The binder covers a patch of a DUF6876 domain-containing protein from Pseudomonadota: a helix face with aromatic, aliphatic and charged side chains, flanked by loops. The binder is a nanobody, numbered sequentially along its chain rather than by an antibody scheme. Every structure and outcome here is a prediction, with no measured affinity behind it.

Target: MNEMINNATPTVQSVSCIPARMTSNELSSSLAQCRGSELWYRHNINRAMLYTDGVKYFADEAGGQGAYWFIDLIAVKYFSLLHKSAFLHIKLNVSHDNKASISIDDGNDNVLAAAKIKFTDVQKGEWRFYLTDNTLLLPSEY

Starting nanobody: EVQLVESGGGVVQPGGSLRLSCVASRITFHYHNMAWYRQTPGNQRDWLATIFSNGFRDYADSVKGRFTVSRDNAKNTVYLQMNSLRPEDTALYYCRDQILEYWGQGTLVTVSS

This is the structural model for those sequences.
């Protein structure tokens, strides 16, 4: 359901800084209220991966224009870690200088992968996700 | 499948200009940090410029003031405007998705008198 938007309006812009739509605390509070999911969304590039209402909310609302890059990264680069562990705990840590680190462990603090992101406008803080049963979900939905 | 296709390369005299384009086949482009690199034979690919998902831009010192990176999200296209070209700018130019680490096939730029 992560479909390309084909807009024929031909505007090439030098884009100014777009502020985050909500604070770190507001986003964290909203995610904590996602207790389950009513719909599951199939990832556009990796059709084997699903994600929940809560993950979609994060992808839509994080940063100035959303954070679907994170969903894409998990789906394309790290989904295959499920063959090493049936449960994956994913942490996205965003620092005050707009850099981020990602760590993926097996739920028992055995780190399976890590990555660094040179820039993101996702709100500062630690954002946690689980990947299990081919589904990316929030801890509050688990 | 994600594909990146560069175009706009060619032969130009020193002091000239070229505009390179990179078209992404999927929507991953407009949420992703995108970059331009170049490569001469026998050397590693050199980073030139990055345009971040929020529109911020960063440049290598060697091209600051001469090259401008931009994006058109409606066309899934990243551009590299290259001005005041020099013979040392002769290279194969690559577009890269910095999130997924995909590379294009490259477009050749030759700057010669």
């Amino acid at each position: 359901m992560n479909e390309m938007i084909n807009n024929a309006t031909p505007t090439v812009q030098s884009v100014s800084c777009i502020p985050a739509r909500m604070t770190s605390n507001e986003l964290s509070s909203s995610l904590a209220q996602c207790r389950g999911s009513e719909l599951w969304y199939r990832h556009n590039i990796n059709r084997a991966m699903l994600y929940t209402d809560g993950v979609k909310y994060f992808a839509d609302e994080a940063g100035g224009q959303g954070a679907y890059w994170f969903i894409d990264l998990i789906a394309v680069k790290y989904f295959s870690l499920l063959h090493k562990s049936a449960f994956l705990h994913i942490k996205l840590n965003v620092s005050h200088d707009n850099k981020a680190s990602i760590s993926i462990d097996d739920g028992n603090d055995n780190v399976l992968a890590a990555a660094k992101i040179k820039f993101t406008d996702v709100q500062k803080g630690e954002w946690r996700f689980y990947l299990t049963d081919n589904t990316l979900l929030l801890p509050s939905e688990y | 499948e994600v594909q990146l296709v560069e175009s706009g390369g060619g032969v130009v005299q020193p002091g000239g200009s070229l505009r390179l384009s990179c078209v992404a086949s999927r929507i991953t482009f407009h949420y992703h940090n995108m970059a331009w690199y170049r490569q001469t034979p026998g050397n590693q690919r050199d980073w030139l410029a990055t345009i971040f998902s929020n529109g911020f831009r960063d440049y290598a010192d060697s091209v600051k003031g001469r090259f401008t990176v931009s994006r058109d999200n409606a066309k899934n296209t990243v551009y590299l405007q290259m001005n005041s070209l020099r013979p040392e700018d002769t290279a194969l130019y690559y577009c890269r998705d910095q999130i997924l680490e995909y590379w294009g096939q490259g477009t050749l730029v030759t700057v010669s008198s």

At the start, the binder's CDR1 and CDR3 loops meet the target helix at Y68, W69, D72, L73, V76 and K77. CDR2 lies against the target's C17 and F119.

## Trial 1: position 100

Is L100→H a gain-of-affinity substitution?

Result: No, predicted affinity falls sharply. Leucine in CDR3 rests against the target's D72 and V76, while the histidine variant has no reliable placement on the target. A polar ring probably suits this partly greasy stretch of helix poorly.

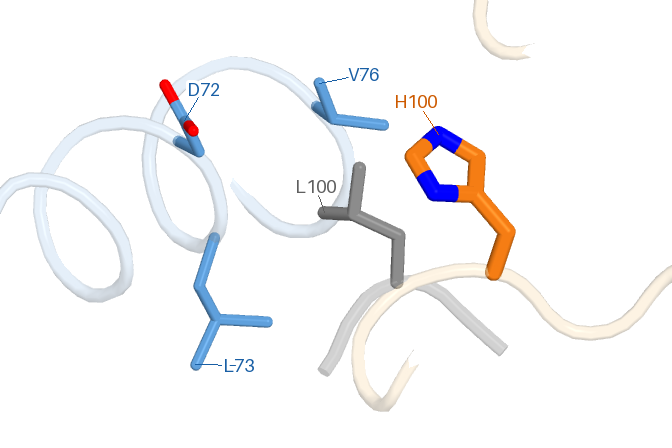
L100→H, laid onto the earlier pose near D72, L73 and V76, with the old side chain gray, the new one orange and target residues blue. The close-ups each come from a single predicted structure, whose polar contacts are dashed; only those that persist from model to model count as bonds in the text.

## Trial 2: position 56

Say we engineer F56→G into the binder. Gain, loss, or no real change?

Result: A predicted gain, and this becomes the best design so far. The CDR2 phenylalanine lies against the target's C17 and F119; glycine makes no lasting contact, and the binder shifts. Losing contacts does not explain a gain, though removing the ring may let the loop settle better.

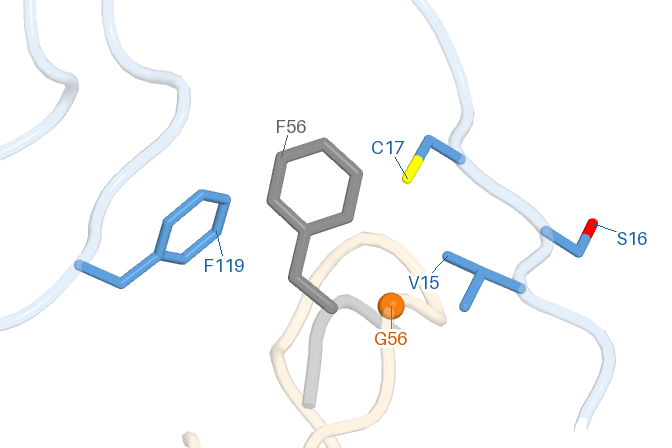
F56→G beside the target's V15, S16, C17 and F119.

## Trial 3: position 33

Might the N33→P variant be expected to bind more poorly?

Result: Yes, poorer binding is expected, and the swap is dropped. This CDR1 asparagine hydrogen-bonds to the backbone of the target's F119. Proline, which has no hydrogen-bond donor, keeps no stable contact, a plausible cause of the loss.

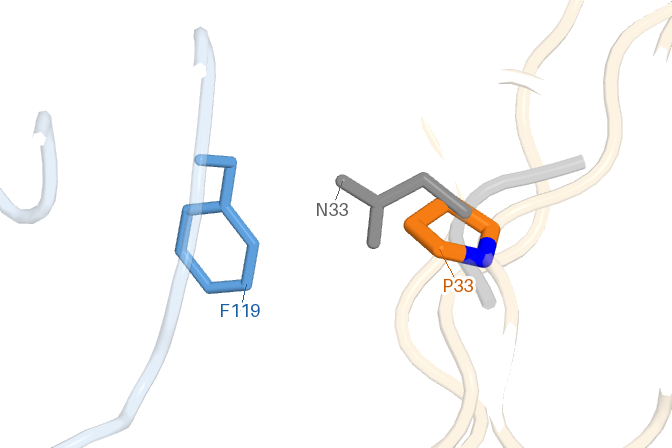
N33→P beside the target's F119.

## Trial 4: position 32

Verdict on H32→Y?

Result: Beneficial, as modelled, so it joins F56→G in the best design so far. Both CDR1 residues press against the target's W69 and D72 and hydrogen-bond to D72. The binder shifts, however, and its H30 now meets the target's Q65 while its L100 reaches L73. The longer tyrosine may hold the same anchor from a position that suits the other contacts better.

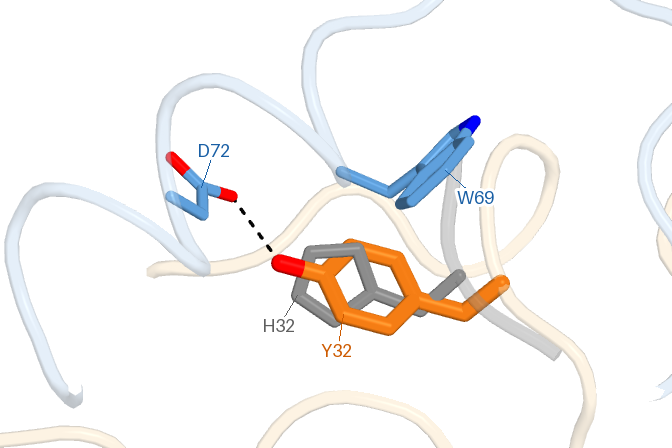
H32→Y beside the target's W69 and D72.

## Trial 5: positions 26 and 31

What's the binding outcome of R26→E + Y31→W?

Result: No meaningful shift is predicted, and neither CDR1 swap is kept. Arginine hydrogen-bonds to the backbone of the target's N44 and leans on I45, whereas glutamate only grazes them. In a shifted pose, tryptophan keeps tyrosine's contacts with the target's Q65, G66, Y68 and W69 and adds a hydrogen bond to the Q65 backbone. The changes may cancel, or both may matter little.

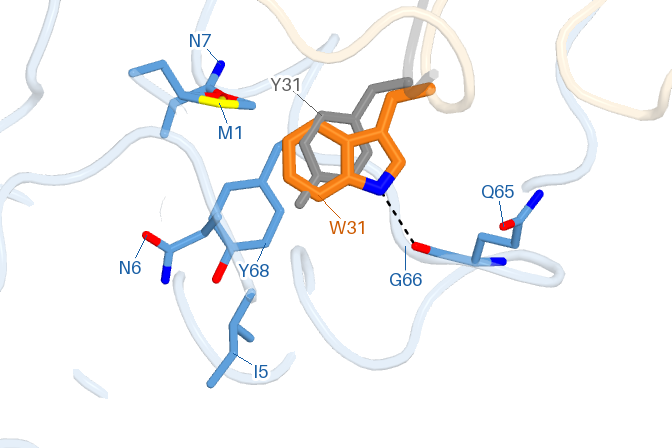
Y31→W with the target's Q65, G66 and Y68, and M1, I5, N6 and N7.

## Trial 6: positions 32 and 55

What's the likely effect of Y32→S + G55→D?

Result: Likely a large loss in binding; both are discarded. Serine loses the hydrogen bond to the target's D72 and only brushes W69. In CDR2, glycine's faint touch on the target's S16 disappears with aspartate. The binder moves, and its L100 leaves the target's V76. Serine's hydroxyl probably falls short of D72, but the two swaps cannot be separated.

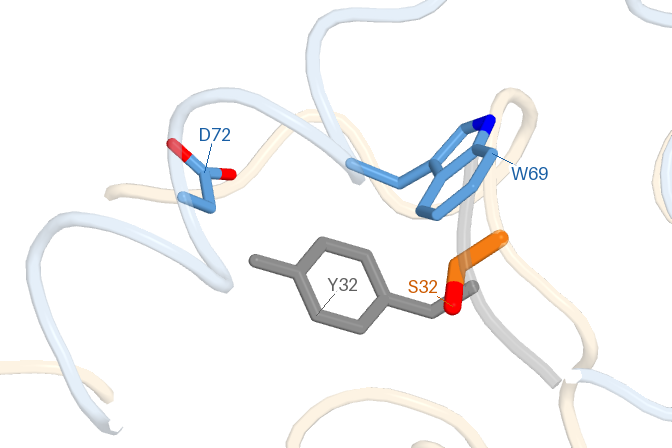
Y32→S beside the target's W69 and D72.

## Trial 7: position 27

Is I27→R a gain-of-affinity substitution?

Result: No, it reduces predicted affinity and is not kept. The CDR1 isoleucine lightly touches the target's I45 and D72. Arginine finds no regular partner, the pose changes, and the binder's R26 loses its hydrogen bond to the target's N44. Isoleucine may help shape the loop in a way that a long, charged side chain cannot.

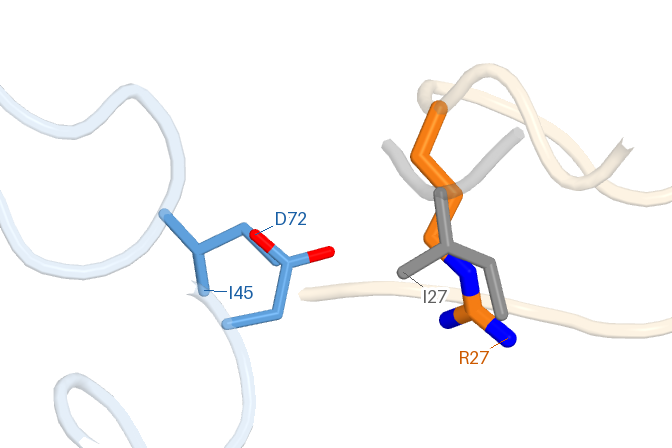
I27→R near the target's I45 and D72.

## Trial 8: positions 31 and 99

Say we engineer Y31→F + I99→V into the binder. Gain, loss, or no real change?

Result: A large predicted loss, so the pair is dropped. Phenylalanine touches the same target residues as tyrosine. The shorter valine in CDR3 keeps the target's W69 and L73 but misses I117. The binder shifts, bringing its Y102 onto the target's V76. Poorer filling of a hydrophobic spot could contribute, but these modest changes do not explain so large a drop.

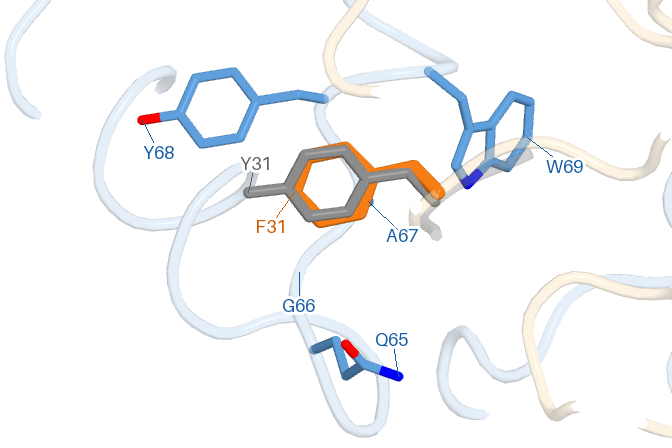
Y31→F beside the target's Q65, G66, A67, Y68 and W69.

## Trial 9: position 32

Might the Y32→A variant be expected to bind more poorly?

Result: Yes, far poorer binding is expected, and tyrosine stays. Alanine has neither a ring to lay against the target's W69 nor a hydroxyl for D72, and no trustworthy complex emerges. As a lone swap, it marks this side chain as a likely anchor.

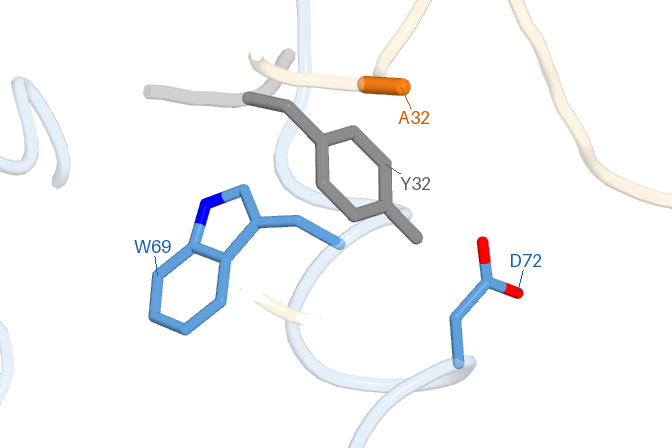
Y32→A beside the target's W69 and D72.

## Trial 10: position 30

Verdict on H30→S?

Result: Neutral by prediction, and not carried forward. The CDR1 histidine lies against the target's Q65 and hydrogen-bonds to it; serine hardly reaches it, and the binder shifts. That bond seems to add little, perhaps because water can satisfy both partners equally well.

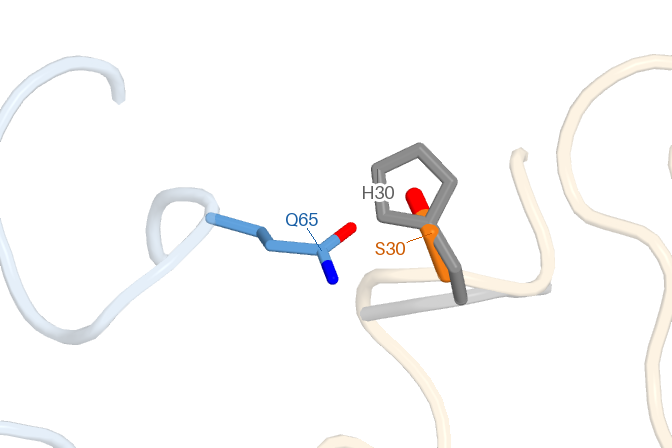
H30→S beside the target's Q65.

## Trial 11: position 33

What's the binding outcome of N33→P, now with Y32 next door?

Result: A large predicted reduction, so asparagine stays. The hydrogen bond to the target's F119 backbone gives way to a glancing touch, and the binder moves. Proline fares badly in both backgrounds, possibly because it restricts the CDR1 backbone as well as removing the bond.

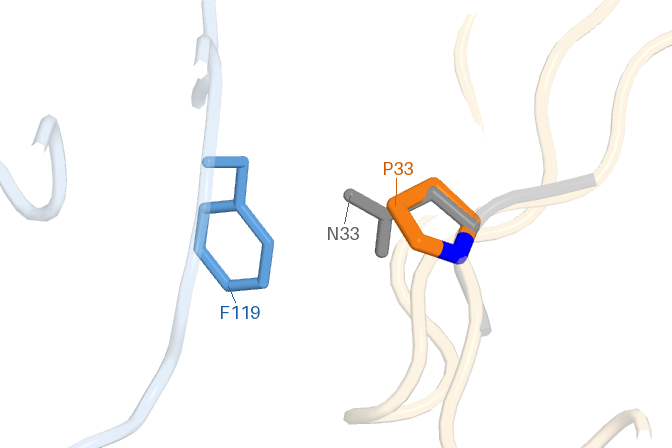
N33→P beside the target's F119, with the old binder laid onto the new pose.

## Trial 12: positions 29 and 52

What's the likely effect of F29→V + F52→K?

Result: Likely a gain in binding, and both swaps enter the best design so far. Position 29 in CDR1 has no persistent target contact before or after. In CDR2, lysine lies against the target's F119 as phenylalanine does, and its hydrocarbon stem and positive tip can both suit an aromatic ring. The binder shifts, its N33 now also presses on F119, and its S53 gains a backbone hydrogen bond to the target's Q65. Either swap could be responsible.

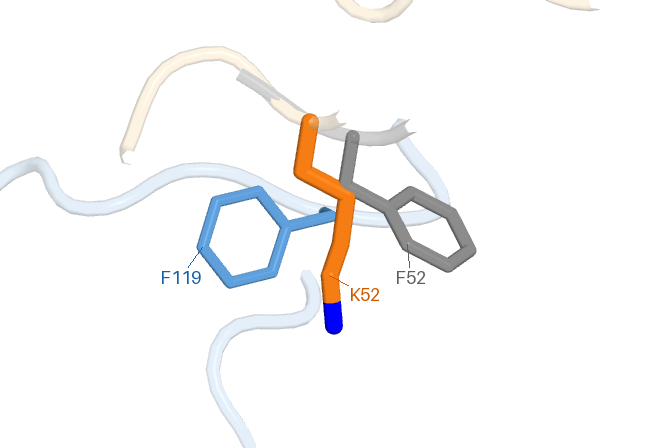
F52→K beside the target's F119.

## Trial 13: positions 32 and 33

Is Y32→F + N33→T a gain-of-affinity substitution?

Result: No, computed affinity drops steeply, and neither is kept. Phenylalanine lacks the hydroxyl that bonds to the target's D72, and threonine replaces the amide that meets F119. The variant has no dependable pose. Two hydrogen bonds are at stake together, so neither swap can take the blame alone.

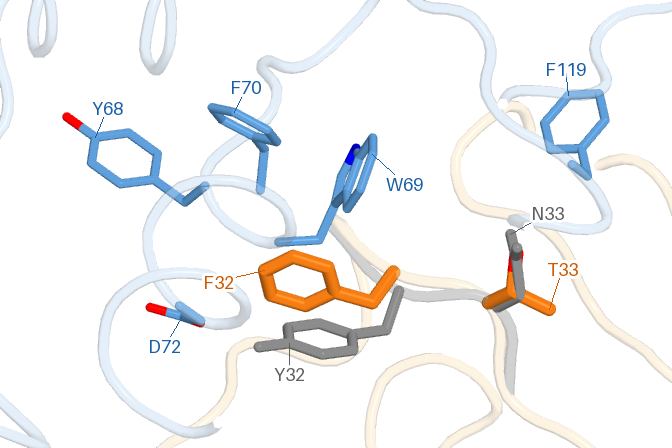
Y32→F + N33→T, laid onto the earlier pose near the target's Y68, W69, F70, D72 and F119.

## Trial 14: position 32

Say we engineer Y32→W into the binder. Gain, loss, or no real change?

Result: A large modelled loss; tyrosine remains. Tryptophan still touches the target's W69 and D72 but makes no hydrogen bond to D72. The binder's Y31 also loses the target's G66, and its I99 loses I117. A ring alone appears insufficient: histidine and tyrosine both place a polar group where the aspartate can use it.

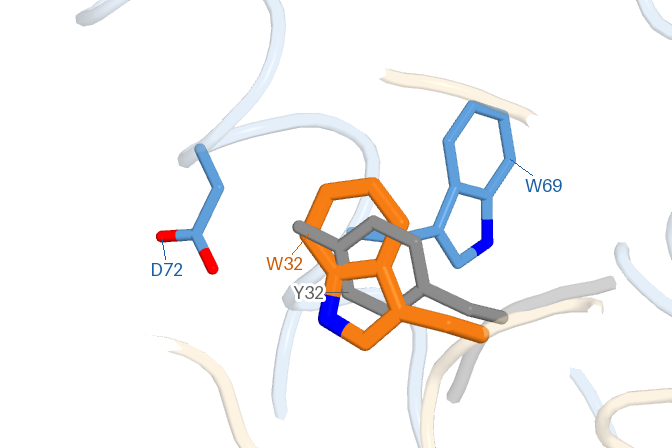
Y32→W beside the target's W69 and D72.

## Trial 15: positions 32 and 54

Might the Y32→F + N54→V variant be expected to bind more poorly?

Result: Yes, much poorer binding is expected, and the pair is dropped. Tyrosine's hydroxyl goes again, along with a CDR2 asparagine that touches the target's C17, F119 and D121 and bonds backbone to backbone with I18. No convincing complex forms. Both variants with F32 fare this way, which suggests the hydroxyl matters, though that swap is never tested alone.

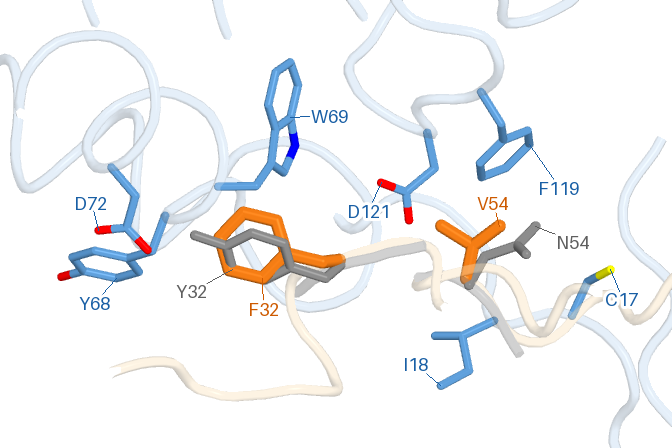
Y32→F + N54→V, laid onto the earlier pose near the target's C17, I18, Y68, W69, D72, F119 and D121.

## Trial 16: position 31

Verdict on Y31→G?

Result: Predicted to be neutral, and not adopted. Tyrosine covers the target's Q65, G66 and Y68, while glycine only skims Q65 and W69. The binder's N33 stops packing against the target's F119, and its I99 leaves I117. New hydrogen bonds may compensate: binder S53 to target D121, and binder N73 to target Q65. This tolerance casts suspicion on I99→V in trial 8, although losing I117 carries no net cost here.

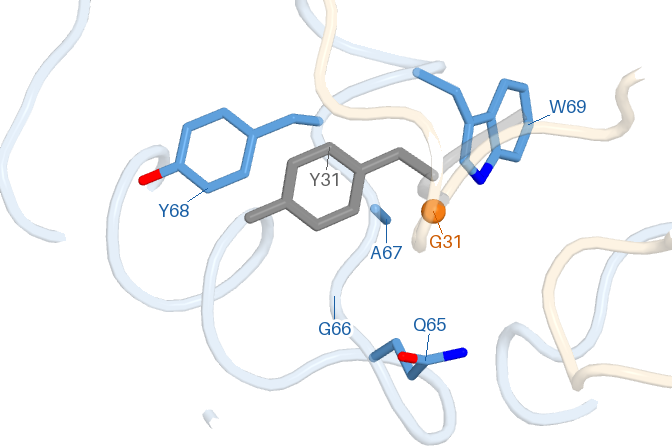
Y31→G beside the target's Q65, G66, A67, Y68 and W69.

## What this target wants

The best design overall comes from trial 12 and carries F29→V + H32→Y + F52→K + F56→G. It has a confidently modelled interface and is predicted to bind far better than the starting nanobody.

Final nanobody: EVQLVESGGGVVQPGGSLRLSCVASRITVHYYNMAWYRQTPGNQRDWLATIKSNGGRDYADSVKGRFTVSRDNAKNTVYLQMNSLRPEDTALYYCRDQILEYWGQGTLVTVSS

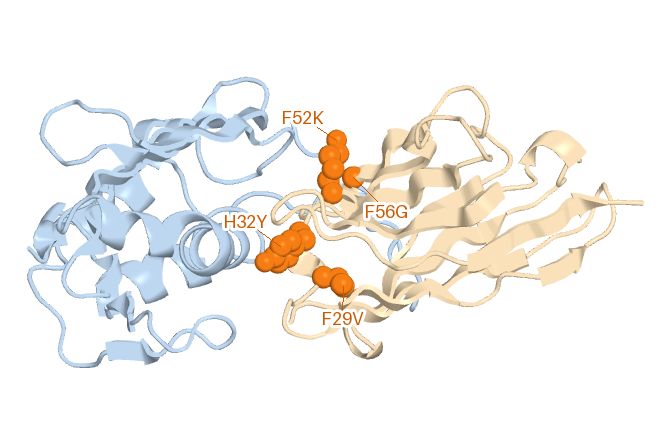
The whole final complex, with the target pale blue, the binder pale orange and side chains that differ from the start as orange spheres.

Above all, the predictions favor tyrosine at binder position 32, with its ring against the target's W69 and a hydrogen bond to D72. They also favor keeping the binder's N33 on the backbone of the target's F119. In CDR3, the aliphatic I99 and L100 cover the helix around the target's W69, L73 and V76, and E101 forms a salt bridge with K77, though E101 is never varied.

Near the target's C17 and F119, large rings appear unnecessary. The predictions favor glycine at binder position 56 and, together with V29, lysine at 52, while N54 stays in place. Binder positions 30 and 31 look tolerant of smaller residues despite their contacts.

The predictions argue against small side chains at binder position 32 or rings that miss the bond to D72, and against proline at 33, histidine at 100 and arginine at 27.